# Interface edits in a nanobody designed against UPF0235 protein UR78_C0002G0031

A tyrosine on a β-strand near the N-terminus was the most distinctive residue of the site modelled on the target, UPF0235 protein UR78_C0002G0031. Around it lay strands bearing charged and aliphatic side chains, and a short loop that began with a glycine.

Target sequence: MRIYIKVIPRSSKNEIVKISEGEYKVKLTAPPADGEANKMLIEILAKHFDVSKSLVSIIGGKSTRKKLVEILK

Starting nanobody (VHH) sequence: QVQLVESGGGLVQAGGSLRLSCAASGATISNWIMTWFRQAPGKEREFVAAVDLIEGTTTYLPSVKGRFTISRDNAKNTVYLQMSSLKPEDTAVYYCGGVDLFDFSDSGSFIYWGQGTQVTVSS

In silico complex, binder last:
Amino acid sequence: MRIYIKVIPRSSKNEIVKISEGEYKVKLTAPPADGEANKMLIEILAKHFDVSKSLVSIIGGKSTRKKLVEILK
Amino acid sequence: QVQLVESGGGLVQAGGSLRLSCAASGATISNWIMTWFRQAPGKEREFVAAVDLIEGTTTYLPSVKGRFTISRDNAKNTVYLQMSSLKPEDTAVYYCGGVDLFDFSDSGSFIYWGQGTQVTVSS
């Protein structure tokens, strides 16, 4: 499946909230344009959707706060 | 205000072709991710194709790969979905959706949607 993600950087904790079907807001403690932020995002999404990290990939918007993410099940 | 308007849908026989357009107004889409979705009656909305207009990368639903092509015309501020070898199972309302990668506003939903255009494929 494919979903849109809006990253909220520099939050006090990591958190994922569904805005609407296929649309999520994810709070990260890390800055958004850092490779660590993308790694943290993949880990949070994998946990939330109960899949392996290897099944989560950012397929658009890798360097921006808004992203298109593919999740294989 | 930003609007996405789909056009180019219609009735076509199986094996035929259509080109859908998604014309944007109120913003330039050059830094957007543009996506086509479809929804058939009684079914969930299904991803069809996307293009990251910054990086130029494209992705497709496996069942349409090789038959559908997403493309853009920057001068017309428009994204296209060229559909070929159409099958009855491609019958759906097709929607374009867009996300401005550089819009940093923090208000509600961040996806712009068009109204949809009907595609009907007869056997």
């Amino acid at each position: 499946m494919r979903i849109y993600i809006k990253v909220i950087p520099r939050s006090s904790k990591n958190e994922i909230v569904k805005i609407s079907e296929g649309e999520y807001k994810v709070k990260l403690t890390a800055p958004p344009a850092d490779g660590e932020a993308n790694k943290m995002l993949i880990e949070i999404l994998a946990k939330h959707f109960d899949v392996s990290k290897s099944l989560v990939s950012i397929i658009g918007g890798k360097s921006t706060r808004k992203k298109l993410v593919e999740i294989l099940k | 205000q930003v609007q996405l308007v789909e056009s180019g849908g219609g009735l076509v026989q199986a094996g035929g072709s259509l080109r859908l357009s998604c014309a944007a107004s109120g913003a330039t889409i050059s830094n957007w991710i543009m996506t086509w979705f479809r929804q058939a009656p009684g079914k969930e909305r299904e991803f069809v194709a996307a293009v990251d207009l910054i990086e130029g990368t494209t992705t497709y639903l496996p069942s349409v790969k090789g038959r559908f092509t997403i493309s853009r015309d920057n001068a017309k501020n428009t994204v296209y979905l060229q559909m070929s070898s159409l099958k009855p199972e491609d019958t759906a309302v097709y929607y374009c959706g867009g996300v401005d990668l550089f819009d940093f506003s923090d208000s509600g939903s961040f996806i712009y949607w068009g109204q949809g255009t009907q595609v009907t494929v007869s056997s």

All structures and binding effects described here were predicted by computation, and none was measured. Residues were numbered sequentially along each chain, without an antibody numbering scheme. A script chose the edits and applied them to the best design so far, called the parent, against which each new design was compared.

In the starting model, target Y4 formed a hydrogen bond with binder T35 and was surrounded by binder I33, F37, V99, F110 and I111. CDR2 lay against target I59, G60 and G61, while the CDR3 backbone formed hydrogen bonds with target K6, E23 and K66.

## Side chains around target Y4

The CDR3 edits S109G/I111F were predicted to weaken binding. In the parent, binder S109 formed a hydrogen bond with target E23, and binder I111 rested against target Y4 and E23. The edited nanobody could not be placed reliably, so its contacts were unknown. Loss of the serine hydroxyl or crowding by the larger phenyl ring could have been responsible, but the two edits were not tested apart.

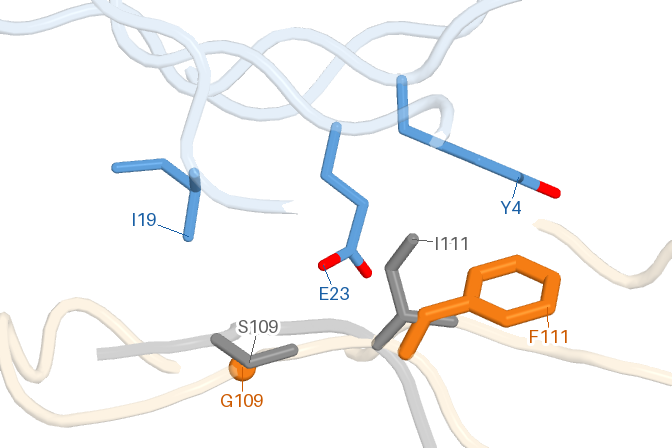
The S109G/I111F edits near target Y4, I19 and E23, with old side chains in gray, new ones in orange and target residues in blue. These views use one predicted model apiece and draw its polar contacts as dashes; the discussion ignores those that don't recur across predictions.

T35P/V99N, in CDR1 and CDR3, was expected to reduce affinity. The parent had a hydrogen bond from binder T35 to target Y4 and nonpolar contact between binder V99 and target Y4 and K66. No dependable model of the new complex emerged. Proline lacks the hydroxyl and can disrupt a strand, and asparagine brings a polar amide to a packed position, so either edit might have done the damage.

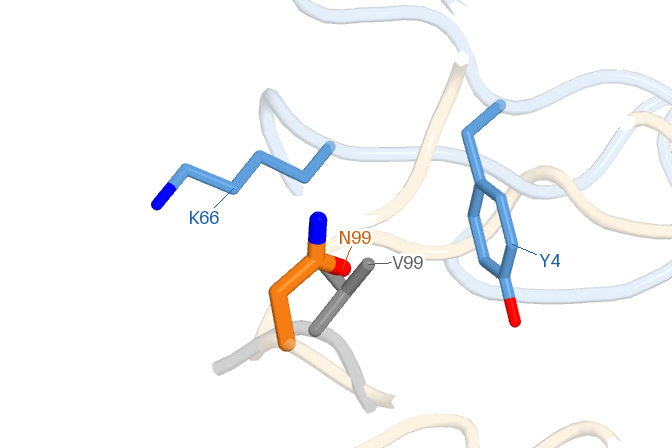
V99N beside target Y4 and K66, with the variant laid onto the parent's pose.

## The target's I59 strand and adjoining loop

T59P/F104H, in CDR2 and CDR3, left predicted binding about the same, and the parent was retained. Binder P59 lay against target I59 as the threonine had. Binder F104 had packed against target R65, whereas H104 only grazed R65 and K6. Elsewhere, binder D106 gained a salt bridge to target K25, while binder I33, D52 and L101 each lost some packing. These changes may have been minor or may have offset one another.

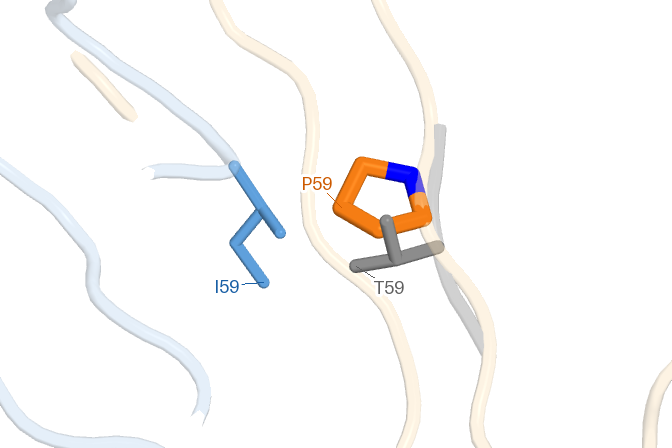
The binder's T59P edit next to target I59.

F102L, in CDR3, made no clear difference to expected affinity and was not kept. The phenylalanine had rested on target T64, which the smaller leucine scarcely reached. Contacts of binder I33 with target Y4 and of binder D52 with target G60 also lapsed, suggesting that none of this packing was essential.

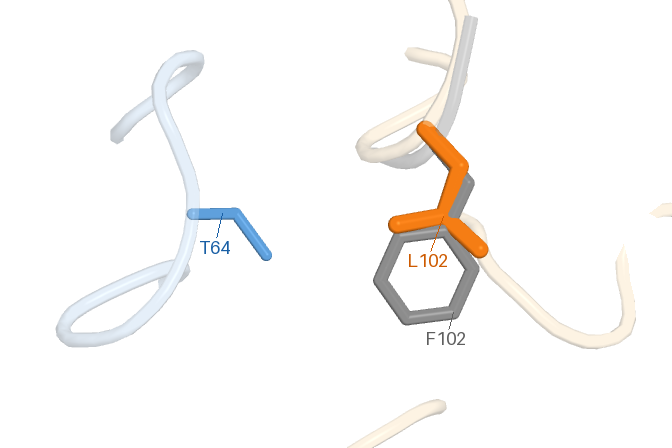
F102L alongside target T64.

M34I/T59R, in CDR1 and CDR2, was predicted to strengthen binding, and this design became the parent. Binder R59 preserved the contact with target I59 and added a salt bridge to target E70, although binder I33 lost its packing against target Y4. Arginine suits such a spot because its aliphatic stem can lie on a nonpolar residue while its charged tip reaches a carboxylate. The salt bridge was the likeliest source of the gain. Binder position 34 made no lasting target contact with either side chain, but an indirect contribution from M34I could not be excluded.

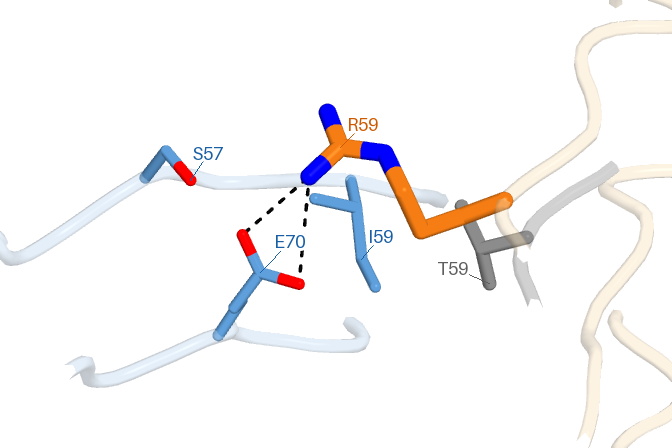
T59R with target S57, I59 and E70.

The design carrying T57I/L101I, in CDR2 and CDR3, was expected to be a much weaker binder. Binder T57 had only brushed target I59, whereas binder L101 had fitted against target G61, T64 and K66. The new complex was too uncertain for contacts to be assigned. Isoleucine branches closer to the backbone than leucine and may have fitted the target loop poorly, although the loss of a polar side chain at binder position 57 could also have mattered.

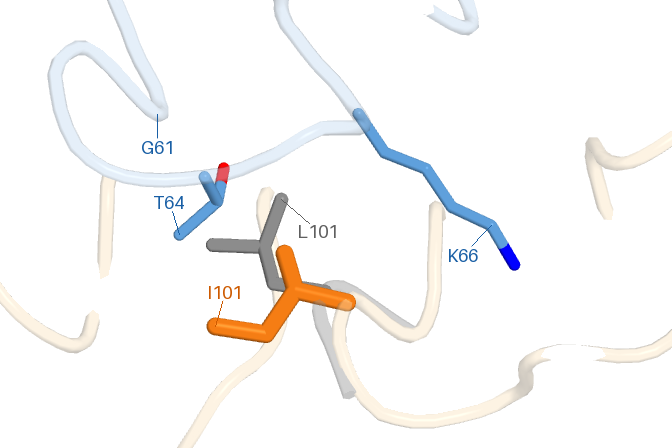
L101I among target G61, T64 and K66.

F104E, in CDR3, was expected to enhance affinity and was carried forward. In this parent, binder F104 made only glancing contact with target R65, and the glutamate was similarly loose beside target K6 and R65. No new salt bridge appeared, so direct contacts did not explain the gain. Plausibly, a negative charge suited these basic neighbours better than a poorly buried aromatic ring did.

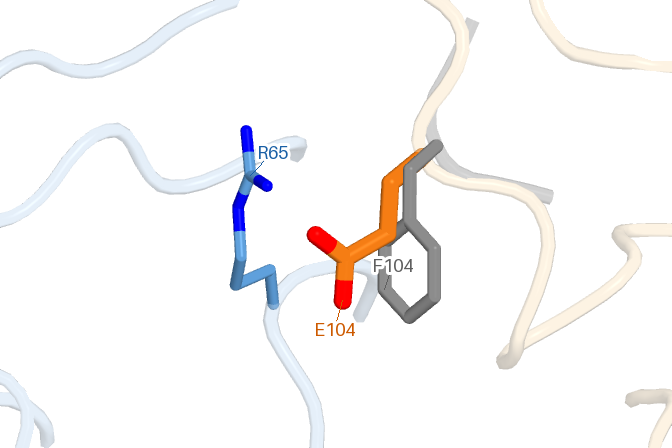
F104E near target R65.

## The flanks of the target's sheet

G108L, in CDR3, came out behind in the prediction. Binder G108 had lain at the fringe of target I19 and E23, and leucine added only a marginal approach to target K25. Binder D103 gained a salt bridge to target K66, while binder F110 lost contact with target I19. This exchange gave no clear explanation. The loop may have needed the backbone freedom of glycine, and the leucine found little surface to cover in return.

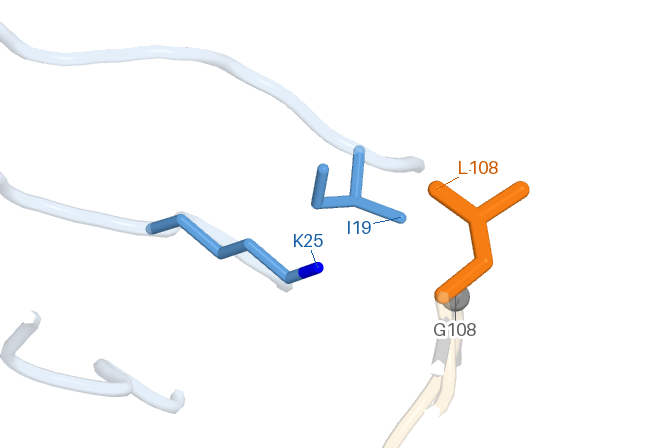
G108L with target I19 and K25.

A50P, in CDR2, was predicted to destabilize the complex. Packing nevertheless increased: proline settled against target L68, which alanine had hardly reached, and binder F47 gained contact with target Y4 and L68. The cost may instead have arisen within the nanobody, because proline removes a backbone NH and fits poorly in a β-strand. Added contact alone was therefore an unreliable guide.

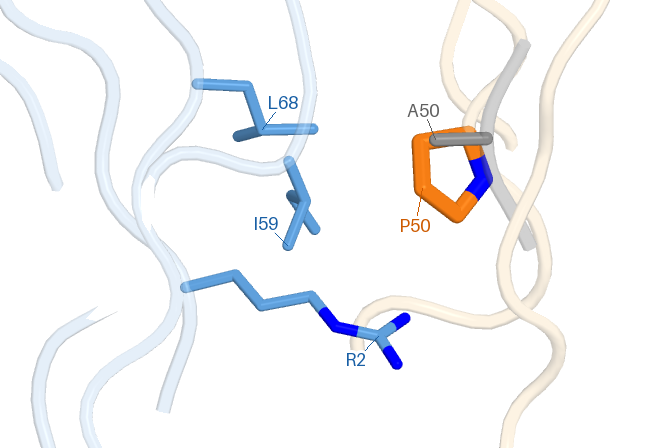
A50P facing target R2, I59 and L68.

## CDR3 against target Y4, T64 and K66

D100E was predicted to weaken binding greatly. Binder D100 had formed a hydrogen bond to target K66 through its backbone, which glutamate could in principle also do, yet the edited design had no reliable binding geometry. The known contacts thus left the result unexplained. One possibility was that the shorter aspartate helped to hold CDR3 in shape, a role that a side chain of equal charge but longer reach could not fill.

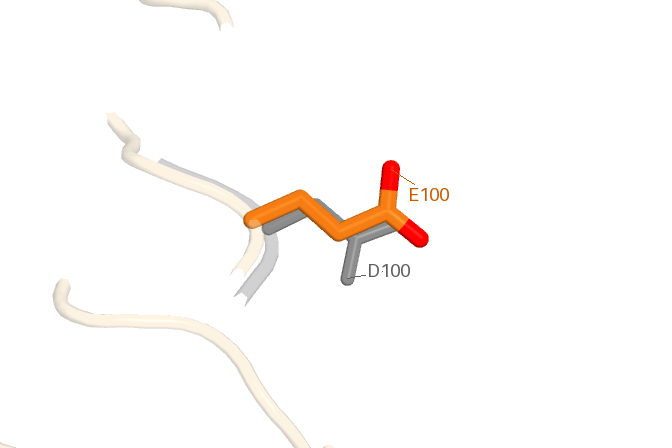
D100E, with the variant superimposed on the parent's pose and no target residue near enough to be drawn.

G97S, at the base of CDR3, came out far ahead in the prediction and gave the new parent. Glycine had made little contact with target Y4, whereas serine formed a hydrogen bond to it, alongside the existing one from binder T35. Binder I33 gained packing against target K67, and binder F37 lost its contact with target Y4. The small hydroxyl side chain probably filled space left by glycine and gave the enclosed tyrosine another polar partner.

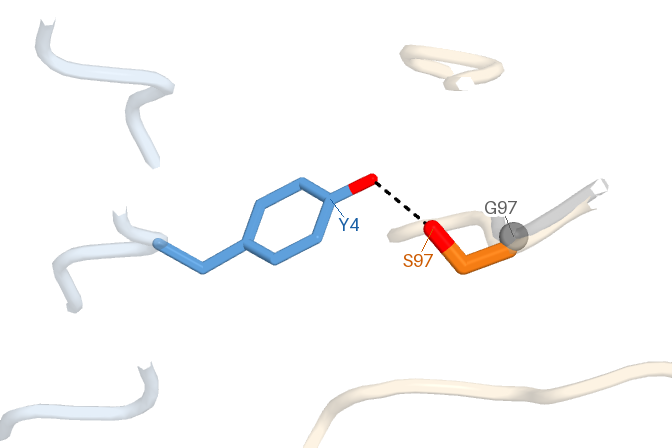
G97S next to target Y4.

L101Y was expected to reduce affinity sharply. The tyrosine kept the leucine's contacts with target G61, T64 and K66 and even added a hydrogen bond to the G61 backbone, while the backbone of binder G108 gained one to target K25. However, the salt bridge from binder R59 to target E70 was lost, as was packing of binder I33 against target K67 and of binder D52 against target G60. The larger ring may have shifted the nanobody enough to loosen CDR1 and CDR2. Together with the design containing L101I, this suggested a site matched to the shape of leucine.

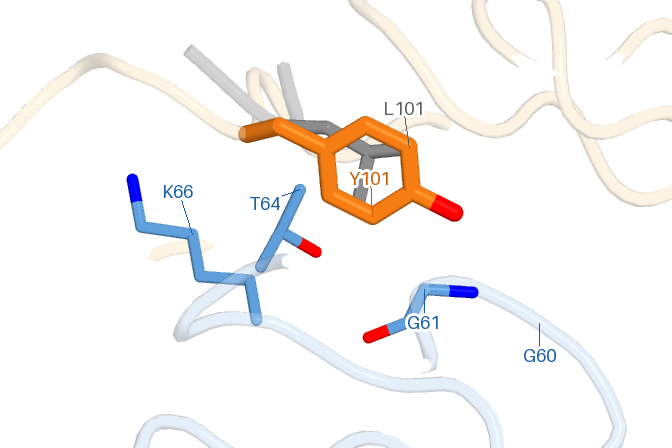
L101Y among target G60, G61, T64 and K66.

F102L, applied to the current parent, came out level in the prediction and was not adopted. As before, leucine gave up most of the contact with target T64, and this time binder E104 gained a salt bridge to target R65. Similar outcomes in two backgrounds implied that binder position 102 did not require an aromatic ring.

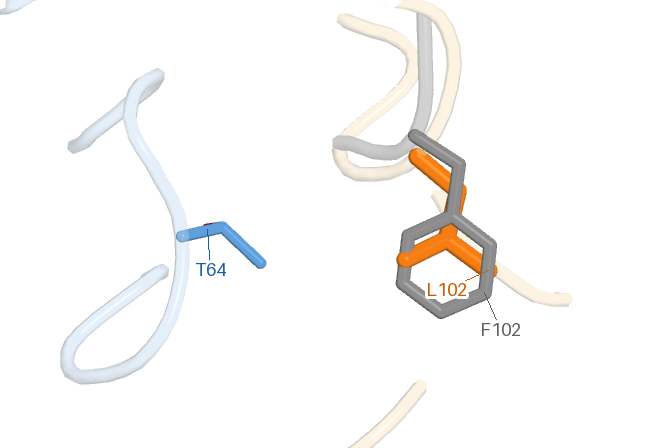
The F102L edit and target T64.

S97G/S107G was predicted to destabilize the complex severely. Returning binder position 97 to glycine removed its hydrogen bond to target Y4. Binder F37 regained its contact with that tyrosine, and binder I33 lost its contact with target K67. Binder position 107 had no persistent target contact before or after. Although S107G might have contributed through loop flexibility, the result mirrored the isolated G97S edit and pointed mainly to the loss of S97.

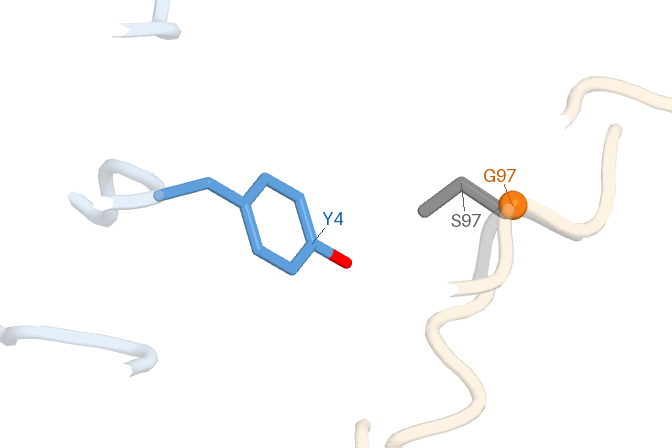
S97G beside target Y4.

## CDR2 and CDR3 across the target's strands

D106S, in CDR3, left expected affinity essentially unchanged and was not retained. Binder D106 had formed salt bridges with target K6 and K25. Serine gave these up and bonded to K6 through its backbone, while the corresponding backbone bond from binder S105 disappeared. The salt bridges apparently offered little net benefit, as is common when flexible charged groups can be solvated by water instead.

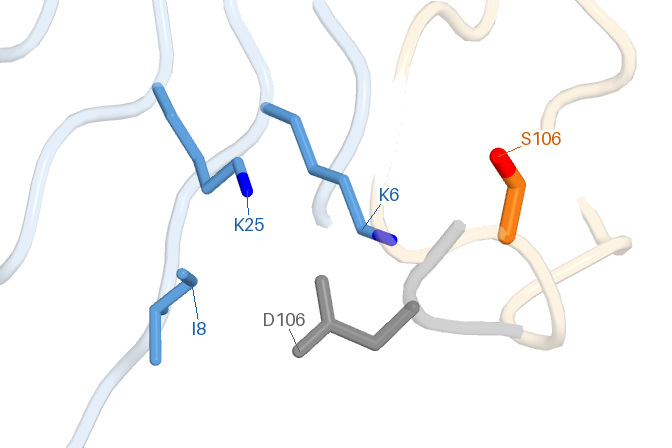
D106S with target K6, I8 and K25.

D52L/G98A, in CDR2 and CDR3, fell far behind in the prediction. Binder D52 had lain against target G60 and formed a hydrogen bond to the backbone of target G61, while binder G98 had just reached target Y4. The new design could not be positioned with confidence. A leucine side chain cannot supply that hydrogen bond, and an added methyl group might have crowded the base of CDR3, but the share of each edit remained unknown.

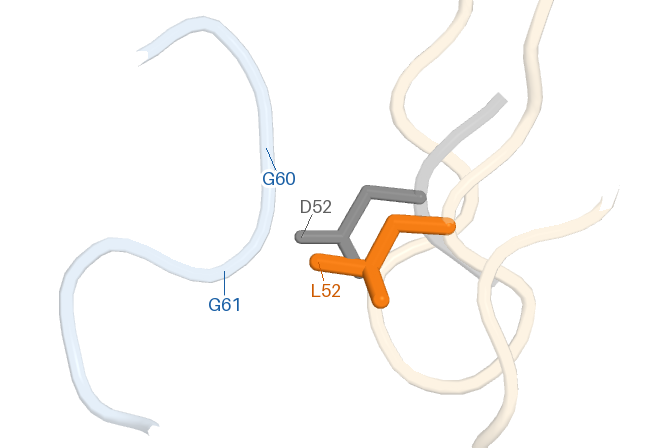
D52L near target G60 and G61.

V99I, in CDR3, was predicted to neither strengthen nor weaken binding appreciably, so valine stayed. Isoleucine maintained the packing against target Y4 and K66 and extended to target K67, while binder I33 lost its own contact with K67. The extra carbon seemed to redistribute packing without improving it.

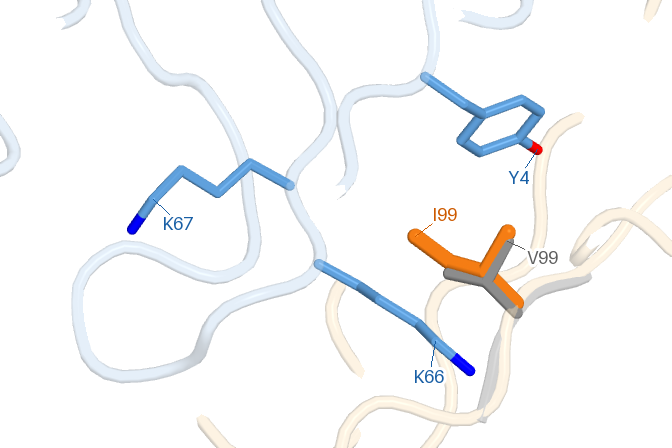
V99I against target Y4, K66 and K67.

The design with S109M/F110V, in CDR3, was expected to bind about as well as the parent and did not replace it. In the parent, binder S109 formed a hydrogen bond with target E23, and binder F110 packed against target Y4, I5, K6, E23 and K66. After the edits, M109 covered that same patch and V110 had no stable target contact. Binder D106 lost its salt bridges, while binder F47 gained contact with target I59 and binder G108 a backbone hydrogen bond to target K6. The loop appeared to have rearranged so that methionine stood in for phenylalanine.

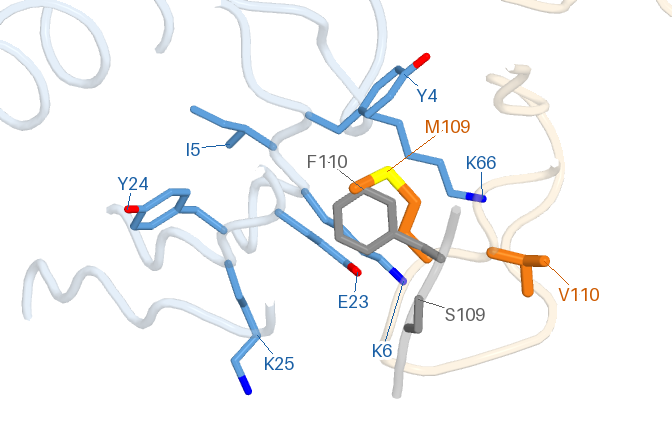
S109M/F110V with target Y4, I5, K6, E23, Y24, K25 and K66.

## The interface as a whole

The best design overall was the one produced by G97S, which carried M34I/T59R/G97S/F104E relative to the start. It was expected to be a much stronger binder than the starting nanobody, and its interface was modelled with confidence.

Final sequence: QVQLVESGGGLVQAGGSLRLSCAASGATISNWIITWFRQAPGKEREFVAAVDLIEGTTRYLPSVKGRFTISRDNAKNTVYLQMSSLKPEDTAVYYCSGVDLFDESDSGSFIYWGQGTQVTVSS

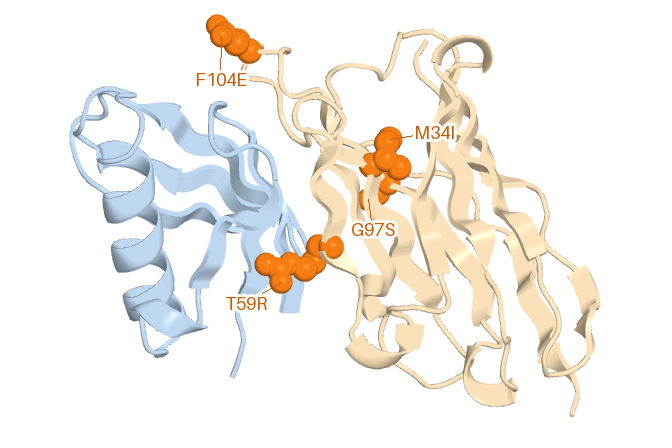
The whole final complex, with the target in pale blue, the binder in pale orange and the side chains that differ from the start as orange spheres.

The predictions favored a binder that met target Y4 with small hydroxyl side chains, T35 and S97, within a nonpolar surround of V99, F110 and I111. The evidence was clearest for S97. Binder position 99 accepted valine or isoleucine, and the patch under F110 could apparently be covered by a large hydrophobic side chain from position 109 instead. Toward the target loop, the preferred arrangement had leucine at binder position 101, D52 against the backbone of target G61, and R59 spanning target I59 and E70. Glutamate was favored over phenylalanine at binder position 104, near target K6 and R65, whereas the ring at 102 and the charge at 106 were dispensable.

The predictions disfavored tyrosine at binder position 101, glutamate at 100, leucine at 108 and proline at 50, even where contacts were added. They also disfavored the pairs S109G/I111F, T35P/V99N, T57I/L101I and D52L/G98A, whose individual effects were unresolved. Overall, they favored adding well-placed polar partners while preserving the CDR3 shape that presented its backbone to target K6 and K66.